The target is a bacterial bleomycin resistance protein: MSKKIFQPALVPELLVSDIEKSLRFYVDICGFEIVYERKEEKFAYIRNEAAEIMLEETGISKNWVTGNLGYPFGRGINFEINLFDIDFIYEKIKNTDNLYLEMEEKWYRQNEGYIGVKQFLCQDPDGYLLRFQKELGYKGKNEEKYKNFET

The starting design is an 86-residue minibinder: GKKIDSRESTAFKKLERFIDSLKEEGLMKDNILETKDPYMMERYERAFQLYKVFLEEEQEKYDGGLYIELDFERKDNSIIIILIEQ

The predicted pose of the binder on its target:
């Protein structure tokens, strides 16, 4: 088994207005770590558990910009960040303007059963919508239930 | 080179927090995680594999010293973890 290969197949790169402000939010509040960075490009690759994100400040190098950038960034997208520990993040966010939706428990249909999550939503400094969630378990069914339980 | 104390390890602190949460949920006792939810069992196994890698990455940054290694073994409804000081 490869101990060095837990890379996601999709890593979003978020253009941000101020990389230092973004890093304070993601590192100090959301528990991300900087995996590596290129300071001269105002770029950082960050990680929390299995979630990996790239941040790059606009206006420093050539950016792949698809339209006008203004608050809130990332319109029409939210990032589901599935973590085993979200309570410490919520405690830091819940009484701030970054909170978008309070912690809730939701059960979503998945195949013949339901997956339960605890989740809350917040916006980063540029308004990117983040959905921090913790999976609670699968309620459902059965023989049929294990037929679609492949990974 | 500087030795690392396990109390200063970011990867180990995150692993401890994960283990504590499992204990709070009644899922882990005596380094044995137990659940009959096969969906969550896969998630927990993936988490332990992730922390094993993170601990190894951290060890590679330091020139020897005390560190924590994680091993684990999955059975049907359980995962047994082993924490090894080196």
């Amino acid at each position: 088994m490869s101990k060095k290969i837990f890379q996601p197949a999709l890593v979003p790169e978020l253009l941000v207005s101020d990389i230092e402000k973004s890093l304070r939010f993601y590192v100090d509040i959301c528990g991300f770590e900087i995996v590596y960075e290129r300071k001269e490009e105002k770029f950082a690759y960050i990680r929390n558990e299995a979630a990996e994100i790239m941040l790059e400040e606009t206006g420093i190098s050539k950016n792949w910009v698809t339209g006008n950038l203004g608050y809130p960034f990332g319109r029409g997208i939210n990032f589901e960040i599935n973590l085993f520990d979200i309570d410490f993040i919520y405690e830091k966010i819940k009484n701030t303007d970054n909170l978008y939706l309070e912690m809730e428990e939701k059960w979503y249909r998945q195949n013949e059963g339901y997956i339960g999550v605890k989740q809350f939503l917040c916006q980063d400094p540029d308004g990117y919508l983040l959905r921090f969630q913790k999976e609670l378990g699968y309620k459902g069914k059965n023989e049929e239930k294990y037929k679609n339980f492949e990974t | 080179g500087k030795k690392i104390d396990s109390r200063e390890s970011t990867a180990f602190k995150k692993l401890e927090r994960f283990i504590d949460s499992l204990k709070e949920e009644g899922l882990m006792k005596d380094n044995i995680l137990e659940t009959k939810d096969p969906y969550m069992m896969e998630r927990y196994e993936r988490a332990f594999q992730l922390y094993k890698v993170f601990l190894e990455e951290e060890q590679e940054k330091y020139d020897g010293g005390l560190y924590i290694e994680l091993d684990f073994e999955r059975k049907d409804n359980s995962i047994i973890i082993i924490l090894i000081e080196q």

The site spans the target's N-terminal helix (Lys3, Phe6), several strands (Glu33, Arg47, Ile115, Lys134 through Tyr138) and loops (Glu49, Ala50, Phe84, Asp85). The binder meets it mainly with helices 1 and 2. All structures and effects described here are computed predictions, and none has been confirmed by experiment. Each mutant is built from and compared with the working design, meaning the best one so far.

What does Q49V + Y51N, in helix 2, do to the starting design?

Result: Predicted affinity decreases sharply. The binder's Gln49 originally rests against target Phe6, while its Tyr51 only grazes target Glu49. The mutant cannot be placed reliably, so its contacts are unknown. Valine and asparagine both suit helices poorly, which may unsettle this stretch.

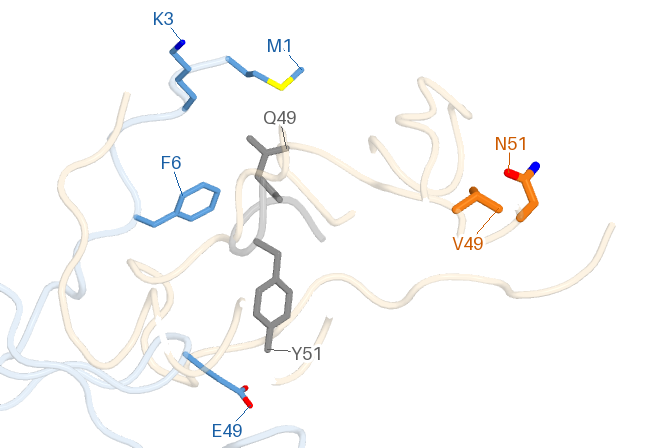
Q49V + Y51N overlaid on the earlier pose near target Phe6 and Glu49, with old side chains gray, new ones orange and target residues blue. In every panel, a dashed line is a polar contact in that particular model; the text goes by what most predictions agree on, which may be fewer bonds.

How does R43Y + Y51S, in the same helix, fare?

Result: The pair is predicted to diminish binding, and no dependable pose emerges. In the working design, Arg43 lies against target Phe84 and forms a salt bridge with target Glu135. Tyrosine cannot supply that positive charge, although losing the binder's Tyr51 ring may also matter.

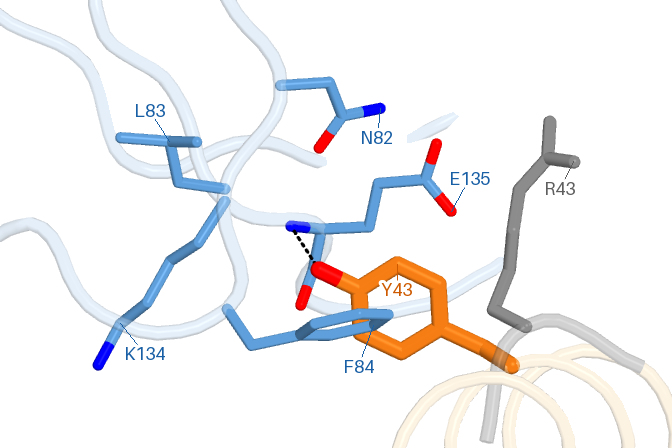
R43Y beside target Phe84, Lys134 and Glu135.

What about R17I + E42W?

Result: Predicted affinity decreases. Arg17, in binder helix 1, pairs with target Asp85 and touches target Phe88, whereas Glu42, in helix 2, has no steady partner. The mutant's placement is uncertain, but removing the charge opposite the aspartate is a plausible cost.

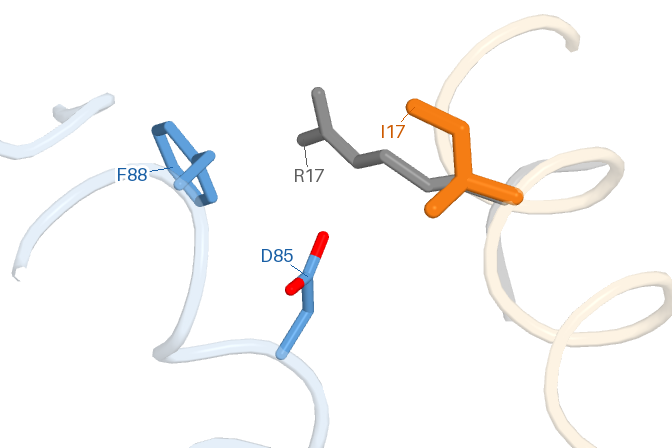
R17I with target Asp85 and Phe88.

What follows from F18Y + E25Y + E42Q + E57I, spread over both helices?

Result: A large decrease in predicted affinity follows, with no trustworthy pose. Beforehand, binder Phe18 contacts target Phe84, and binder Glu25 and Glu57 form salt bridges with target Lys134 and Arg47, respectively. Uncharged replacements cannot keep those bridges, though no single substitution can be blamed.

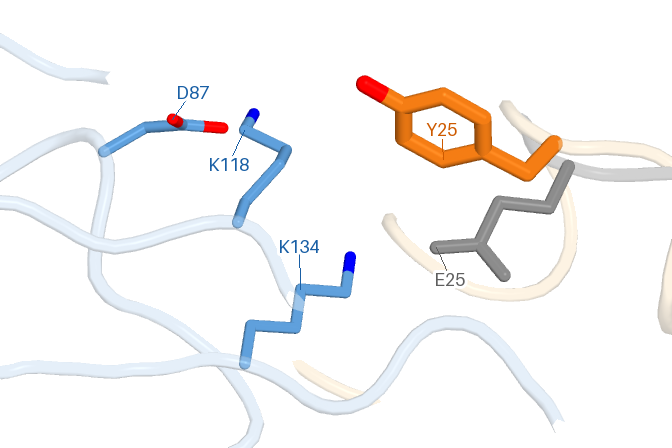
E25Y overlaid on the earlier pose, near target Asp87, Lys118 and Lys134.

How does R17I + M40S + R43Q + Y44E compare?

Result: It is predicted to diminish binding greatly. The mutant gives up the arginines that pair with target Asp85 and Glu135. In helix 2, it also shortens Met40, which lies along target Glu135 to Gly137, and puts an acid where Tyr44 meets target Phe84. Both charge pairing and nonpolar packing probably suffer, but there is no reliable pose to check.

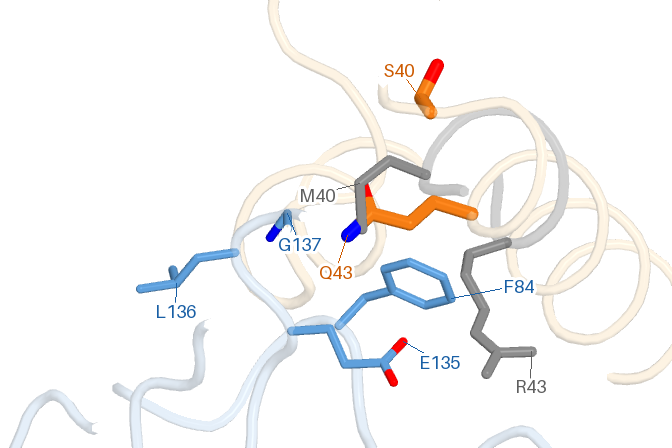
M40S + R43Q overlaid on the earlier pose, with target Phe84 and Glu135 to Gly137.

What is the effect of T10I + F12Y + I80Y + Q86N?

Result: Predicted affinity is essentially unchanged, and the starting design stays. Position 10 in binder helix 1 brushes target Glu33 as either threonine or isoleucine. The other positions, in helix 1, strand 3 and the tail, make no lasting target contact before or after. Binder Val53 loses its contact with target Lys3 at no evident cost.

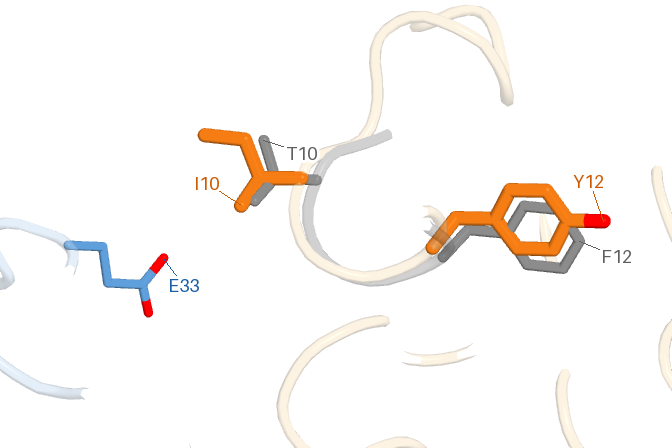
T10I + F12Y, shown with target Glu33.

And L22I + F54R + Q59K + Q86N?

Result: Predicted affinity holds about level, so the mutant is not kept. Phe54, in binder helix 2, lies against target Arg47 and Glu49. Its replacement hydrogen bonds to the Glu49 backbone but brings a positive charge close to Arg47, effects that may offset each other. Elsewhere, binder Lys14 gains a hydrogen bond to target Asn48, and binder Leu50 loses touch with target Ala50. The other substituted positions have no steady partners.

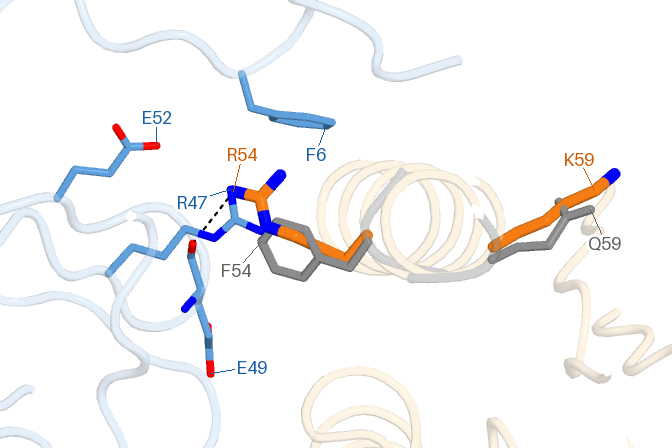
F54R + Q59K with target Phe6, Arg47, Glu49 and Glu52.

What happens with A47Q + F54H, in helix 2?

Result: Predicted affinity increases, and this becomes the working design. Binder Ala47 only touches target Phe84, while the longer glutamine keeps that contact and hydrogen bonds to target Glu49. Binder His54 preserves ring packing against target Arg47 and Glu49. The binder's Lys14 and Val53 also pick up target Asn48 and Ser2, as its Arg17 and Arg43 leave target Phe88 and Phe84. More polar side chains may suit this charged patch, but the two substitutions cannot be credited separately.

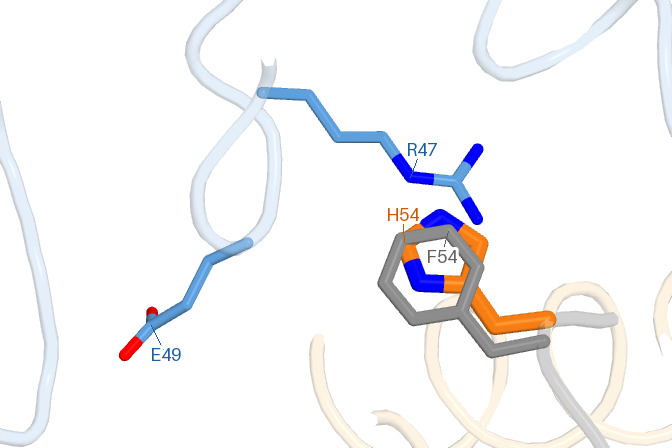
F54H beside target Arg47 and Glu49.

What does V53Y + G64V do?

Result: Predicted affinity barely moves, and neither substitution is retained. Val53, in binder helix 2, touches target Ser2, Lys3 and Phe6, whereas tyrosine touches only Phe6. Its larger ring may make up for the narrower reach. Binder loop position 64 has no steady contact either way.

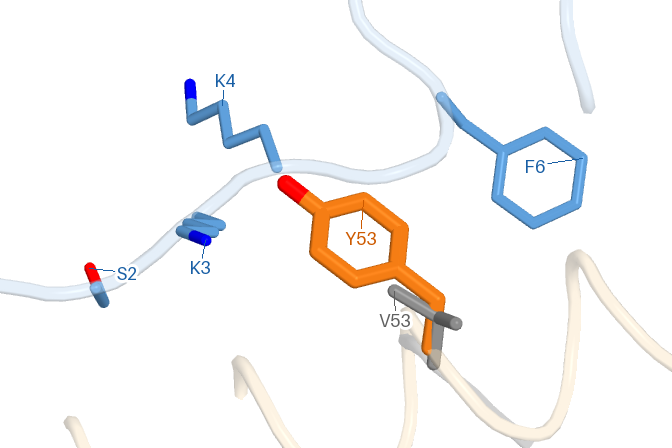
V53Y with target Ser2, Lys3, Lys4 and Phe6.

How does Q49E + I81V turn out?

Result: There is no clear change in predicted affinity, so the working design stands. Binder position 49 no longer rests on target Phe6, and binder Val53 slips off target Ser2, suggesting that these contacts are dispensable. Position 81, in binder strand 3, stays out of the interface.

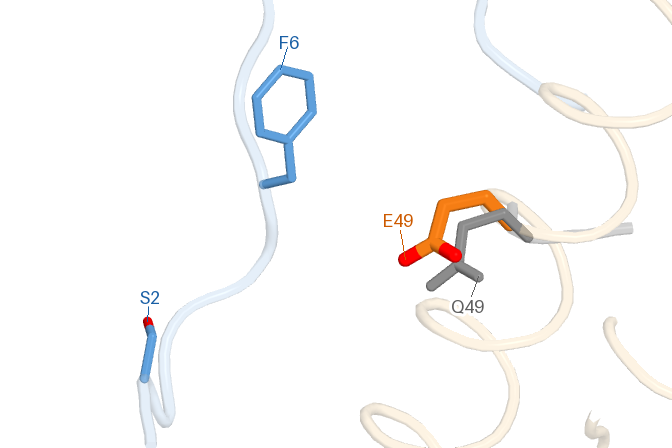
Q49E near target Ser2 and Phe6.

What comes of F18A + Y44M?

Result: Predicted affinity decreases steeply, and the mutant has no convincing placement. Binder Phe18 and Tyr44 converge on target Phe84 from helices 1 and 2. Alanine is much smaller and methionine is flexible and lacks a ring, so together they probably dismantle an aromatic cradle around that phenylalanine.

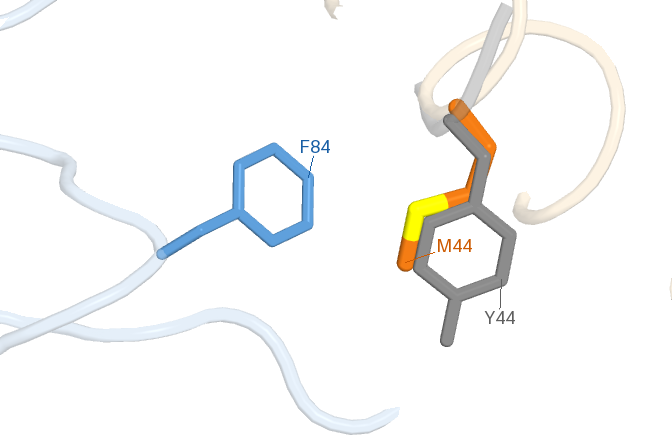
Y44M overlaid on the earlier pose beside target Phe84.

What about M40H + L50Y + Y51K + H54N, all in helix 2?

Result: This set is predicted to diminish binding severely. In the working design, Met40 covers target Glu135 to Gly137, Leu50 fits among target Phe6, Glu49 and Ala50, Tyr51 skims target Glu49, and His54 meets target Arg47 and Glu49. A bulky tyrosine may crowd the leucine's niche while the other changes disturb packing, but the mutant's pose is too uncertain to tell.

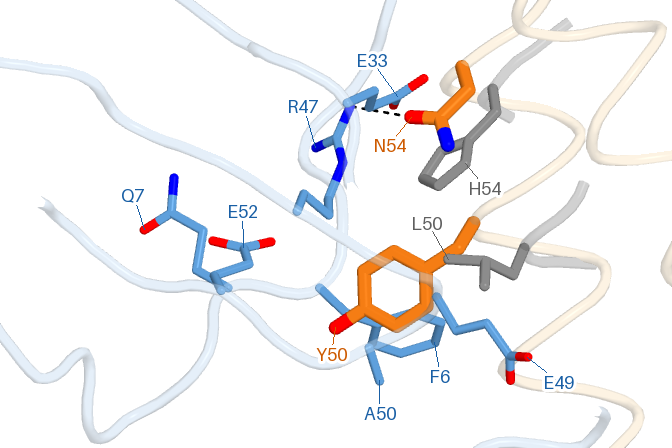
L50Y + H54N with target residues including Phe6, Arg47, Glu49 and Ala50.

How does T10I + S21I + R43K + D76G fare?

Result: The combination is predicted to boost binding and becomes the working design. In binder helix 1, Ser21 has no steady partner, but isoleucine there reaches target Asp85. Binder Lys43 keeps the salt bridge to target Glu135, position 10 still contacts target Glu33, and loop position 76 remains uninvolved. The added packing at position 21 is a plausible contributor, though it is not tested alone.

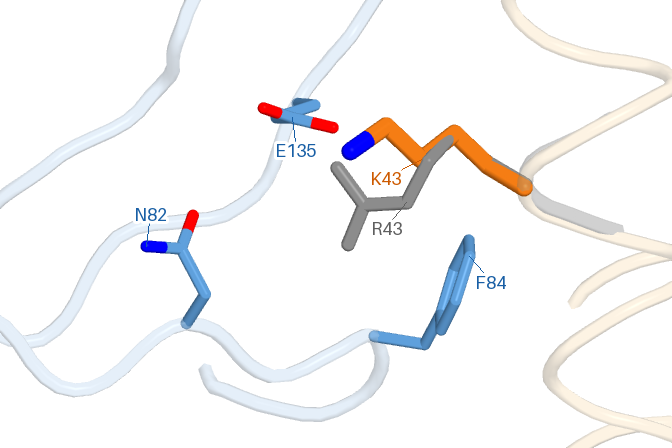
R43K with target Asn82, Phe84 and Glu135.

What is the effect of E25S + Q49N?

Result: Predicted affinity decreases. Serine at binder position 25, in helix 1, loses the salt bridge to target Lys134, while binder Asn49 still touches target Phe6. The missing bridge is the likelier cause, especially as the earlier mutant carrying Q49E is tolerated.

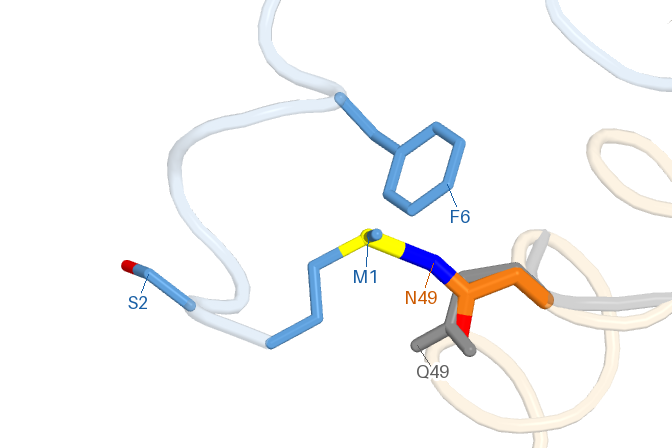
Q49N near target Met1, Ser2 and Phe6.

What happens with K14S + Q47Y?

Result: Predicted affinity decreases markedly. Lys14, in binder helix 1, hydrogen bonds to target Asn48 and the Gly31 backbone, and serine reaches neither. Binder Tyr47 keeps the hydrogen bond to target Glu49 and adds another to the backbone of target Phe84. Packing around Phe84 shifts, with binder Ile21 and Leu22 gaining contact and Tyr44 losing it. The new contacts apparently cannot offset the lost lysine, the rearrangement, or both.

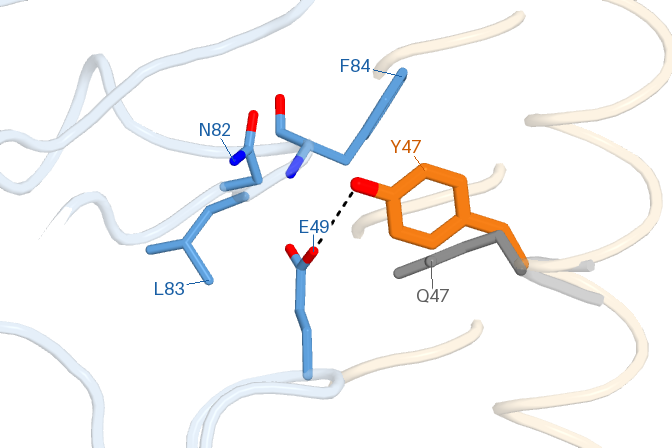
Q47Y with target Glu49, Asn82, Leu83 and Phe84.

How does F18Y + Y39F compare?

Result: Adding one hydroxyl and removing another is predicted to diminish binding. In binder helix 2, Phe39 still lies against target Ile115, Glu135 and Tyr138 and also touches Gly137, but it cannot make tyrosine's hydrogen bond to Glu135. Binder Tyr18 stays on target Phe84, where a polar group may be unwelcome. Either change could be responsible.

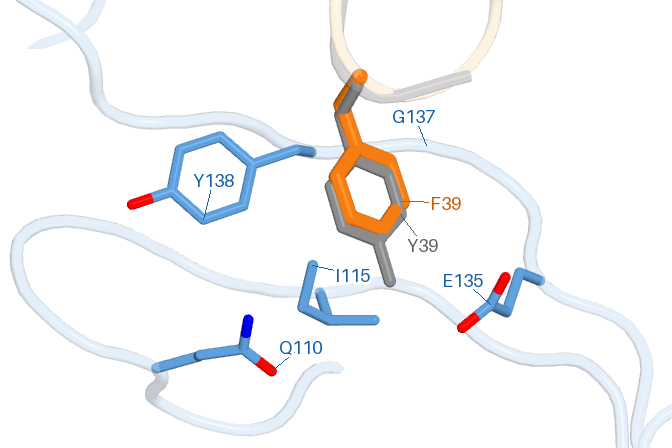
Y39F among target Gln110, Ile115, Glu135, Gly137 and Tyr138.

Which design comes out best overall?

It carries T10I + S21I + R43K + A47Q + F54H + D76G, with a confidently modelled interface and predicted affinity far above the start: GKKIDSRESIAFKKLERFIDILKEEGLMKDNILETKDPYMMEKYERQFQLYKVHLEEEQEKYDGGLYIELDFERKGNSIIIILIEQ

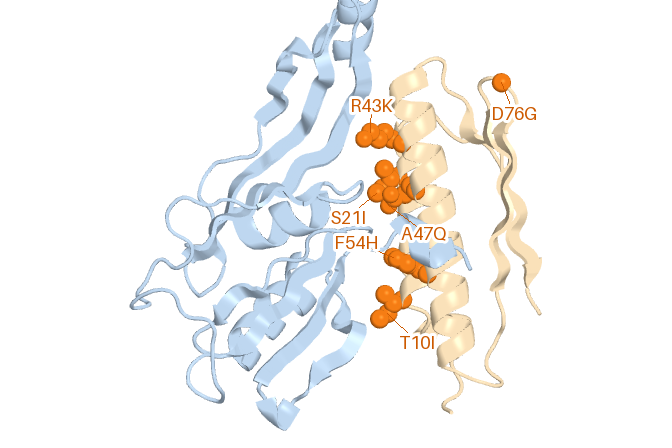
The final complex, with the target pale blue, the binder pale orange and side chains that differ from the start as orange spheres.

What does this target want from a binder?

The predictions favor aromatic Phe18 and Tyr44 around target Phe84, with nonpolar Met40 along target Glu135 to Gly137 and Leu50 beside target Phe6. Around that packing, they favor complementary charges: Arg17 for target Asp85, Glu25 for target Lys134, lysine or arginine at 43 for target Glu135, and Glu57 for target Arg47. The preferred hydrogen bonds run from binder Lys14, Tyr39 and Gln47 to target Gly31 and Asn48, Glu135, and Glu49, respectively. Binder Ile21 and His54 both arrive with predicted gains, while positions 49 and 53 tolerate some variation.

The predictions disfavor neutralizing the salt bridges, shrinking the rings around target Phe84, and making K14S + Q47Y. Every mutant replacing binder Tyr51 also loses predicted affinity, which its slight contact does not explain. Because the substitutions always come in groups, each position's role remains an inference.